# Exploring a minibinder for a mycobacterial cyclase domain

The target is an adenylate and guanylate cyclase catalytic domain protein from Mycobacteriaceae.

Target sequence: MILFSDIEESTALNERIGDRAWVKLLGEHDKLVRRLVKNYGGHVVKSQGDGFMIAFSQAEQAVRCAIDIQHAMHNEAKRRRRNGFRVRIGIHMGRSVRRGDDLFGRNVAMAARVAGEAAGGEILVSKPVCDAIRDCADISVDEGREAELKGFTGAHRLYAVKAAA

Starting binder, 67 residues: MTEDELDELFQKGFRAAMERNERAVREYARLGRENGLPEAQVEFFEEVGNGLSDEEFEAKLRALFSA

Here is the predicted structure of the unmutated complex.
Amino acid sequence: MILFSDIEESTALNERIGDRAWVKLLGEHDKLVRRLVKNYGGHVVKSQGDGFMIAFSQAEQAVRCAIDIQHAMHNEAKRRRRNGFRVRIGIHMGRSVRRGDDLFGRNVAMAARVAGEAAGGEILVSKPVCDAIRDCADISVDEGREAELKGFTGAHRLYAVKAAA
Amino acid sequence: MTEDELDELFQKGFRAAMERNERAVREYARLGRENGLPEAQVEFFEEVGNGLSDEEFEAKLRALFSA
Repeated sequence: MILFSDIEESTALNERIGDRAWVKLLGEHDKLVRRLVKNYGGHVVKSQGDGFMIAFSQAEQAVRCAIDIQHAMHNEAKRRRRNGFRVRIGIHMGRSVRRGDDLFGRNVAMAARVAGEAAGGEILVSKPVCDAIRDCADISVDEGREAELKGFTGAHRLYAVKAAA
Repeated sequence: MTEDELDELFQKGFRAAMERNERAVREYARLGRENGLPEAQVEFFEEVGNGLSDEEFEAKLRALFSA
């Protein structure tokens, strides 16, 4: 499972608070994200600026981690007041092998495109992820929406996670 | 082995690698090489199966994601 996150409107936030406060904010954000990722058995594969690429072995780990990240961001936004921000999260997994070809890089690109469709505070998942979590009683998803993803043919149905009891 | 079975083999091996189960990963590396997994995927399993520090594992995982 590949999870991408980034800060909604990060450039505008950086400009508003200045570079020194921005670097401090990124450091605090990085620590928080890495702590939650570790709690769910994930690995931060890459981090650059405000963005993270995170790998998980199971879909439910990735989705539950994403839910907790969004909950933590919500609480931090209240504490930060005017310096509050939201993150957008996309989760994808697909075939890694087709006709002897390694599709791993394509799945990484897809995950990034899924995250790009998410609003701040939203968790979007691709259909394979949605299918993998269907039996998790504590996780629900919406009816989905169609999106055309840059670099990928056809319409793709993406589902927003709803943290239901 | 069918394409679906080969993909399933990769998914199981990747799960074992993420859990740092070196013994299982070595078996998946062997099966992957015998059954035609892409070289980058087999090499990843072989390297994890031989034991990696956390830093080395993250570097190899990053390399796999870039392949």

Nothing here rests on binding measurements; every structure and outcome is a prediction.

## Round 1: Q11A

Gln11, in the binder's first helix, only brushes the target's Gly94 and Ser96. What does Q11A do to the predicted interaction?

Nothing notable; the interaction holds. Ala11 makes no lasting contact with the target, which suggests the glutamine contributes little in this design. The starting design remains the running best.

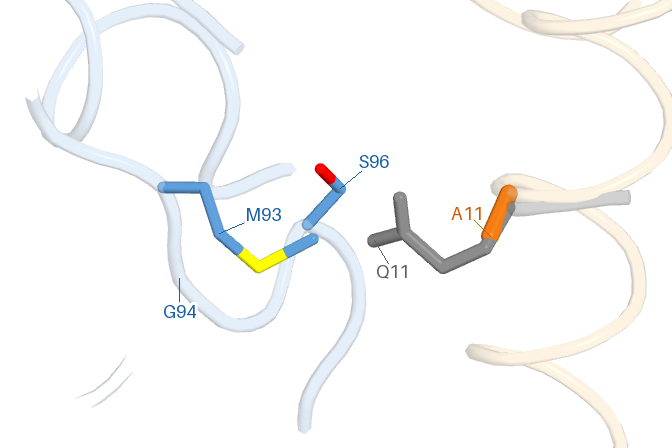
Q11A beside the target's Met93, Gly94 and Ser96, with the old side chain gray, the new one orange and target residues blue. In every panel, a dashed line is a polar contact in that particular model; the text counts only contacts that most of the models share.

## Round 2: M18A

Further along that helix, Met18 lies against the target's His43, Ala55, Phe56 and Ser57. How does M18A fare compared with the running best?

It is predicted to fare worse. Ala18 hydrogen-bonds to His43 through its backbone, but the side-chain packing is gone. A methyl group is probably too short to cover the surface that methionine reaches, so Met18 stays.

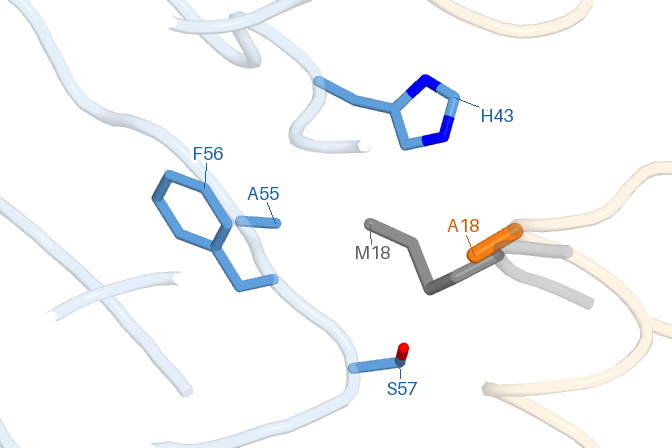
M18A with the target's His43, Ala55, Phe56 and Ser57.

## Round 3: L64Q

Leu64, in the binder's fourth helix, rests against Phe104 on a target helix. Does L64Q improve, impair or maintain binding?

The model says it likely impairs binding, and the replacement is dropped. Gln64 only grazes Phe104, and a polar amide is presumably a poorer partner for that greasy ring. The binder's Asp7 and Gln11 gain contacts, but its Pro38 loses the target's Val97 and Asp102, and its Gln41 loses a hydrogen bond to the target's Ser96.

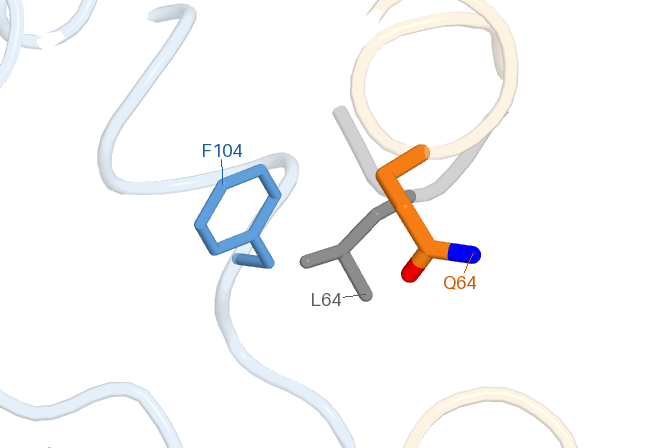
L64Q next to the target's Phe104.

## Round 4: M18N

The binder's Met18 spans target residues His43, Ala55, Phe56 and Ser57. If M18N were the only difference from the running best, would predicted binding remain the same?

No, it would decrease, so methionine is retained. The model cannot place this variant reliably. Asparagine, like alanine, is shorter than methionine, and the two results together suggest a need for nonpolar reach.

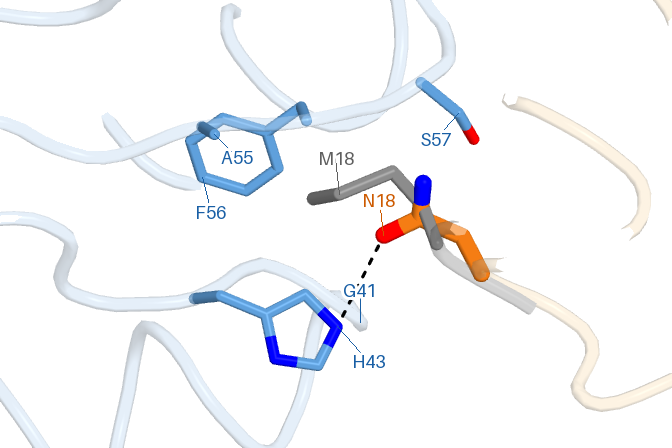
M18N among the target's Gly41, His43, Ala55, Phe56 and Ser57.

## Round 5: E3Q

Glu3, near the start of the binder's first helix, leans on the target's Arg99 and hydrogen-bonds to that residue's backbone, while its own backbone bonds to the target's Arg95. How does E3Q affect binding strength?

Predicted strength falls sharply, and Glu3 stays. No trustworthy bound arrangement emerges. Glutamine has nearly the same shape as glutamate but no charge, so the likely loss is attraction to this arginine-rich loop.

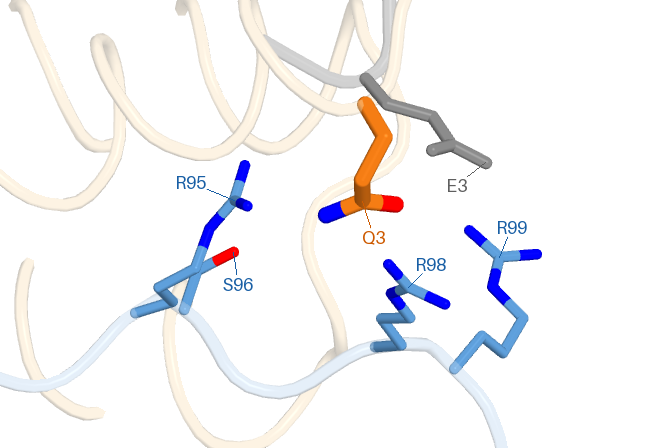
E3Q beside the target's Arg95, Ser96, Arg98 and Arg99.

## Round 6: L64V

The binder's Leu64 has the target's Phe104 as its partner. What does L64V do to the interaction?

It loosens the modelled interaction and is set aside. Val64 touches both Leu103 and Phe104 on the target, and the binder's Gln41 and Phe44 also meet Leu103. However, the binder's Glu3, Asp7 and Pro38 lose contacts with the target's Arg99, Val97 and Asp102, respectively. The shorter side chain may make the binder settle differently, at the expense of its hold on that loop.

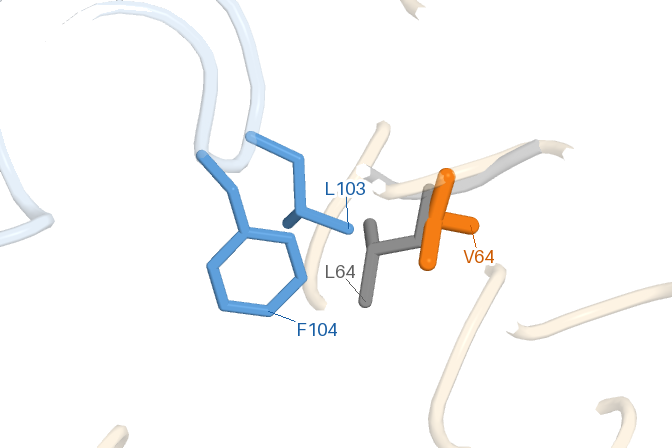
L64V with the target's Leu103 and Phe104.

## Round 7: Q41V

Gln41, in the binder's third helix, hydrogen-bonds to the target's Ser96 backbone and to Asp102, which it also lies against. How does Q41V compare with the running best?

It fares about equally in the prediction. Val41 gives up those bonds for contact with the target's Leu103, while the binder's Glu3 and Pro38 lose some packing. The new nonpolar contact may offset the losses. With no clear gain, Gln41 is kept.

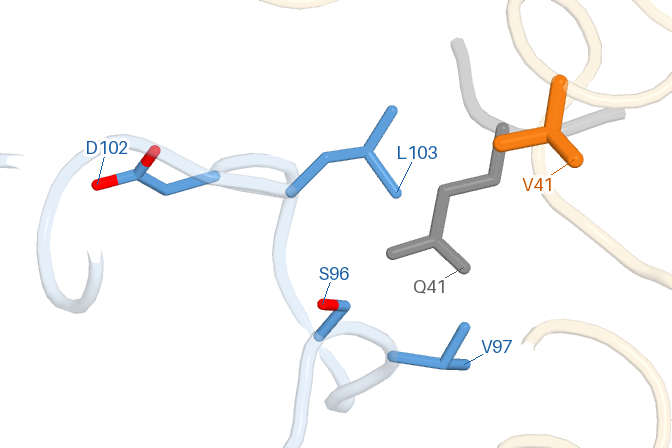
Q41V near the target's Ser96, Val97, Asp102 and Leu103.

## Round 8: F14K

Phe14, in the binder's first helix, meets the ring of the target's Phe104. Is F14K expected to improve, impair or maintain binding?

It likely impairs binding severely and is discarded. The model finds no convincing fit. Lysine removes an aromatic ring and brings a charge to a nonpolar patch, where shedding its surrounding water would probably be costly.

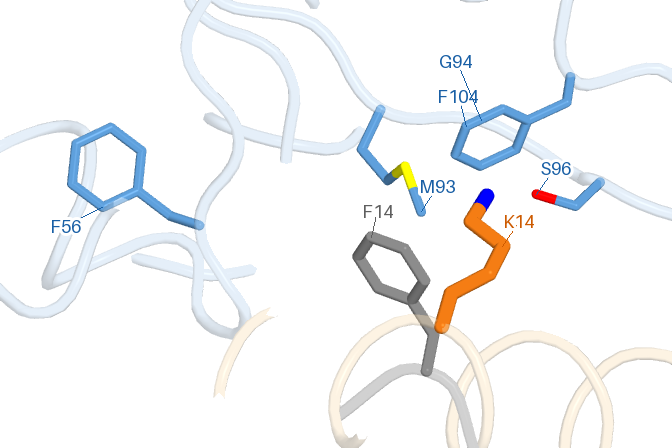
F14K, laid onto the earlier design's pose, with the target's Phe56, Met93, Gly94, Ser96 and Phe104.

## Round 9: L61V

Leu61, in the binder's fourth helix, sits against His43 and Val45 on a target strand. With L61V as the only change, would predicted binding stay the same?

No, it would weaken, so Leu61 remains. Val61 just skims the target's Val45 and Ala55. The binder's Gln11 gains a hydrogen bond, but its Leu6, Phe14 and Gln41 lose contacts. Valine seems too short to fill leucine's place.

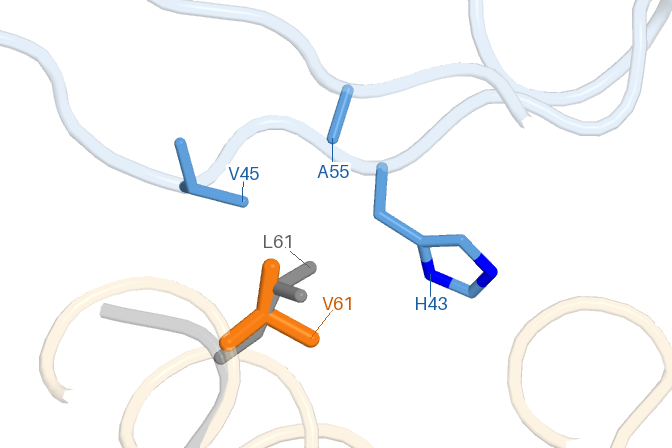
L61V facing the target's His43, Val45 and Ala55.

## Round 10: E19P

Glu19, in the binder's first helix, has only glancing contact with the target's Ser57 and Gln58. What is the impact of E19P on binding strength?

Predicted strength is essentially unaffected, and the running best is unchanged. Pro19 has no steady target partner. The binder's Gln11 and Phe14 pick up contacts, while its Gln41 loses the hydrogen bond to the target's Asp102. Proline often disrupts helices, so this tolerance may reflect a position at the interface's edge.

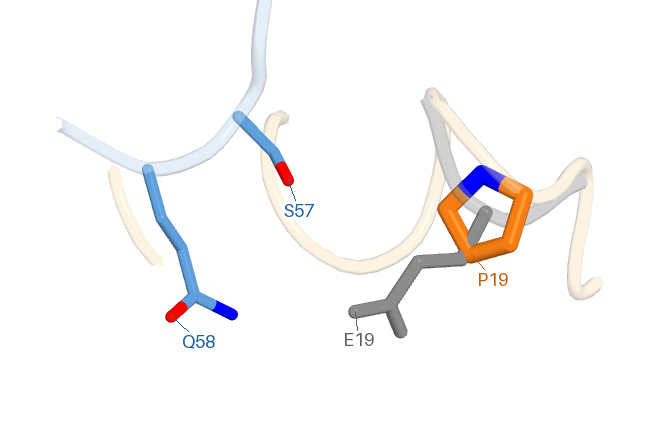
E19P beside the target's Ser57 and Gln58.

## Round 11: L64E

The binder's Leu64 offers a hydrocarbon surface to the target's Phe104. What does L64E do to the interaction?

It is predicted to loosen it, and leucine stays. The binder's placement becomes uncertain. A carboxylate is a poor match for a nonpolar ring, which plausibly explains the result and agrees with the glutamine variant.

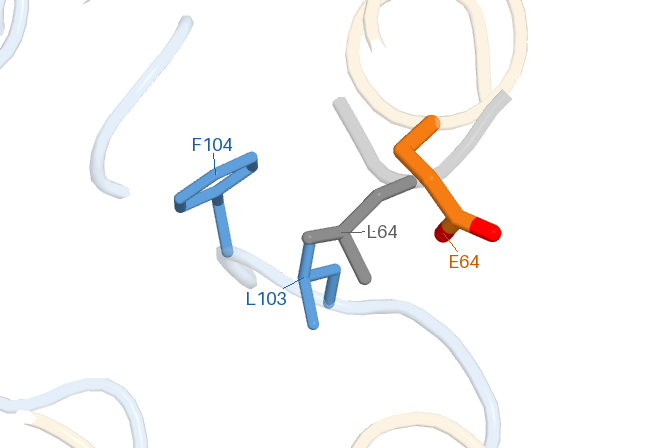
L64E near the target's Leu103 and Phe104.

## Round 12: L61W

The binder's Leu61 nestles against the target's His43 and Val45. How does L61W fare against the running best?

It fares worse in the model, which settles on no dependable pose, and it is not carried forward. Tryptophan may be too bulky here. Since valine also loses ground, the site appears to suit something of leucine's size.

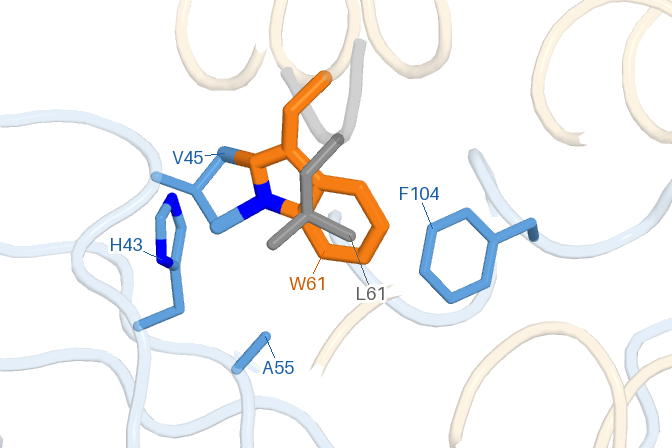
L61W with the target's His43, Val45, Ala55 and Phe104.

## Round 13: L64I

Leu64 of the binder again starts out against the target's Phe104. Does its isomer, introduced by L64I, improve, impair or maintain predicted binding?

It likely impairs binding, so the running best stands. With no reliable complex to inspect, contacts cannot explain why. Isoleucine, like valine, branches close to the backbone, which may suit the helix less well or present the wrong shape to the ring.

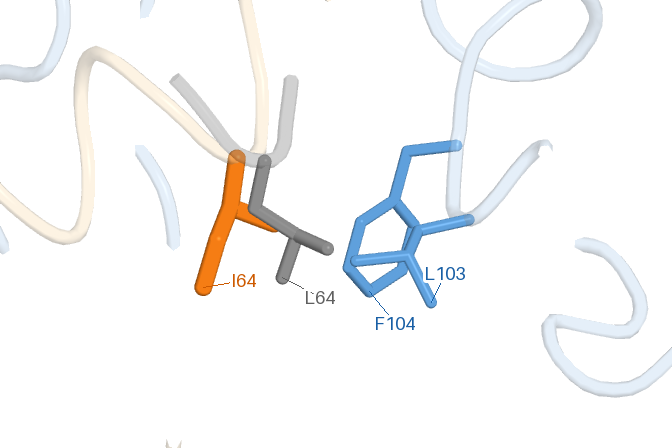
L64I alongside the target's Leu103 and Phe104.

## Round 14: F14S

The binder's Phe14 makes an aromatic contact with the target's Phe104. If F14S were the only difference, would predicted binding remain the same?

No, it would drop steeply, and the replacement is rejected. The model again gives no credible docking. Serine is small, polar and uncharged, so its result alongside lysine's points to the missing ring as the shared problem.

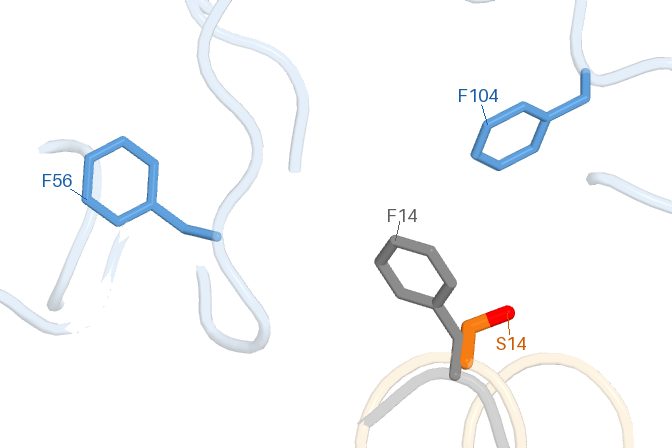
F14S, laid onto the earlier design's pose, with the target's Phe56 and Phe104.

## Round 15: F14W

At the same binder position, Phe14 has the target's Phe104 as its neighbor. What impact does F14W have on binding strength?

Predicted strength increases greatly, and this variant becomes the running best. Trp14 keeps Phe104, reaches the target's Ala55 and hydrogen-bonds to the backbone of its Phe56. The larger ring system probably fills the site more fully, and its NH provides a donor that phenylalanine lacks. The gain comes even though the binder's Met18 and Arg62 lose packing against the target's Ala55 and Val45, respectively.

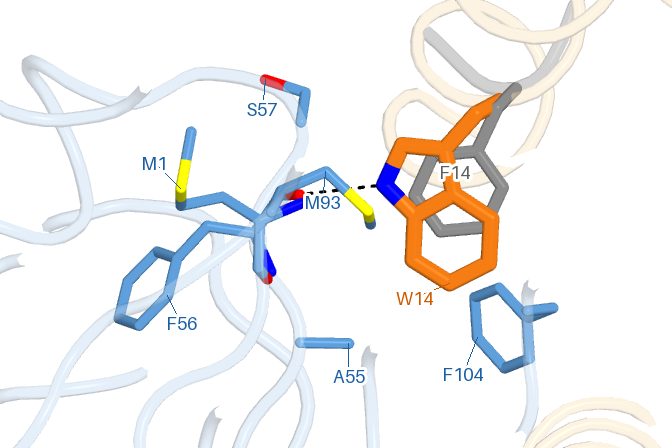
F14W among the target's Met1, Ala55, Phe56, Ser57, Met93 and Phe104.

## Round 16: L64F

In the binder now carrying Trp14, Leu64 still touches the target's Phe104. What does L64F do to the interaction?

It tightens the predicted interaction and joins F14W in the running best. Phe64 has the same partner, so the likely advantage is a broader, ring-against-ring contact. Elsewhere, the binder's Glu19 takes over from Arg15 at the target's Ser57, adding a hydrogen bond, and its Arg62 regains the target's Val45. These shifts may contribute too.

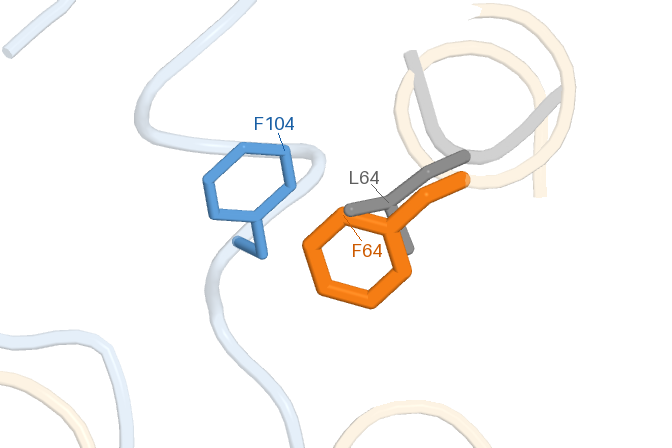
L64F next to the target's Phe104.

## Round 17: D7W

Asp7, in the binder's first helix, lies against the target's Arg95 and hydrogen-bonds to the backbone of its Ser96 and Val97. How does D7W fare compared with the running best?

It is predicted to fare far worse, so Asp7 stays. Trp7 spreads over the target's Met93, Gly94, Arg95 and Val97, but the backbone bonds vanish. The binder's Glu3, Phe10 and Gln11 also lose contacts along this loop. Extra surface apparently cannot substitute for a compact carboxylate that accepts hydrogen bonds beside an arginine.

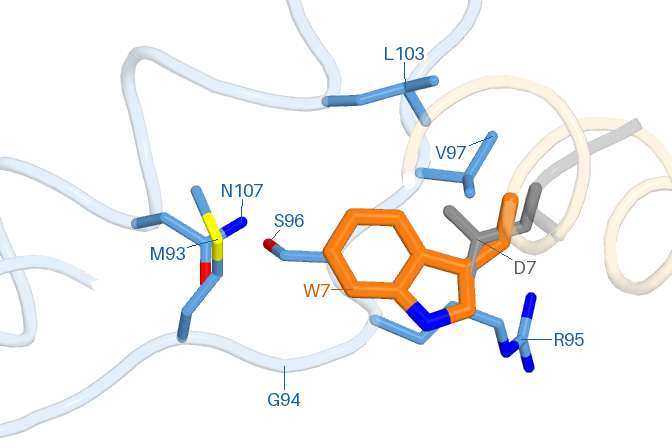
D7W with the target's Met93, Gly94, Arg95, Ser96, Val97, Leu103 and Asn107.

## The resulting design

The best design overall is F14W+L64F, which is predicted to bind far better than the start and has a confidently modelled interface.

Final sequence: MTEDELDELFQKGWRAAMERNERAVREYARLGRENGLPEAQVEFFEEVGNGLSDEEFEAKLRAFFSA

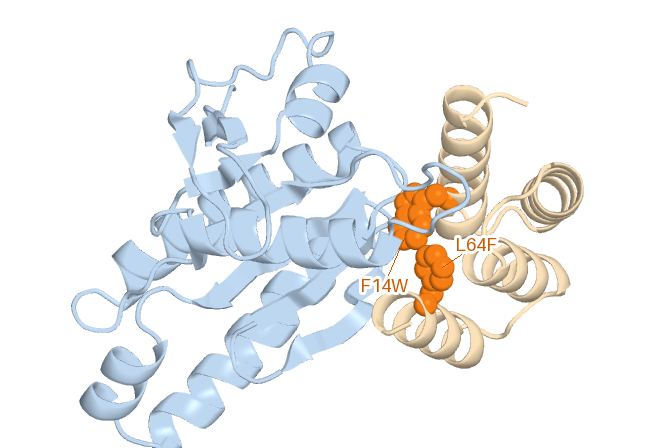
The whole final complex, with the target pale blue, the binder pale orange and side chains that differ from the start as orange spheres.

## What this target wants from a binder

The predictions favor aromatic side chains around the target's Phe104. Binder position 14 does best with tryptophan, which in the final model also touches the target's Ala55 and Met93 and bonds to its Phe56 backbone. Lysine and serine are very costly there. Position 64 favors phenylalanine, tested only alongside Trp14, while polar and beta-branched residues fall below leucine. The binder's Phe10 and Phe65, never varied, complete this cluster.

Along the neighboring target strands, the predictions favor nonpolar side chains of matching size: methionine at binder position 18 and leucine at 61. Avoid shortening either or putting tryptophan at 61.

At the target loop from Arg95 to Arg99, they favor acidic residues. Keep the binder's Glu3 and Asp7, and avoid neutralizing the first or trading the second's hydrogen bonds for bulk. The binder's untested Asp4 also forms a salt bridge with Arg95. Binder positions 11, 19 and 41 appear more forgiving, though each was tried with only one replacement, in the starting design.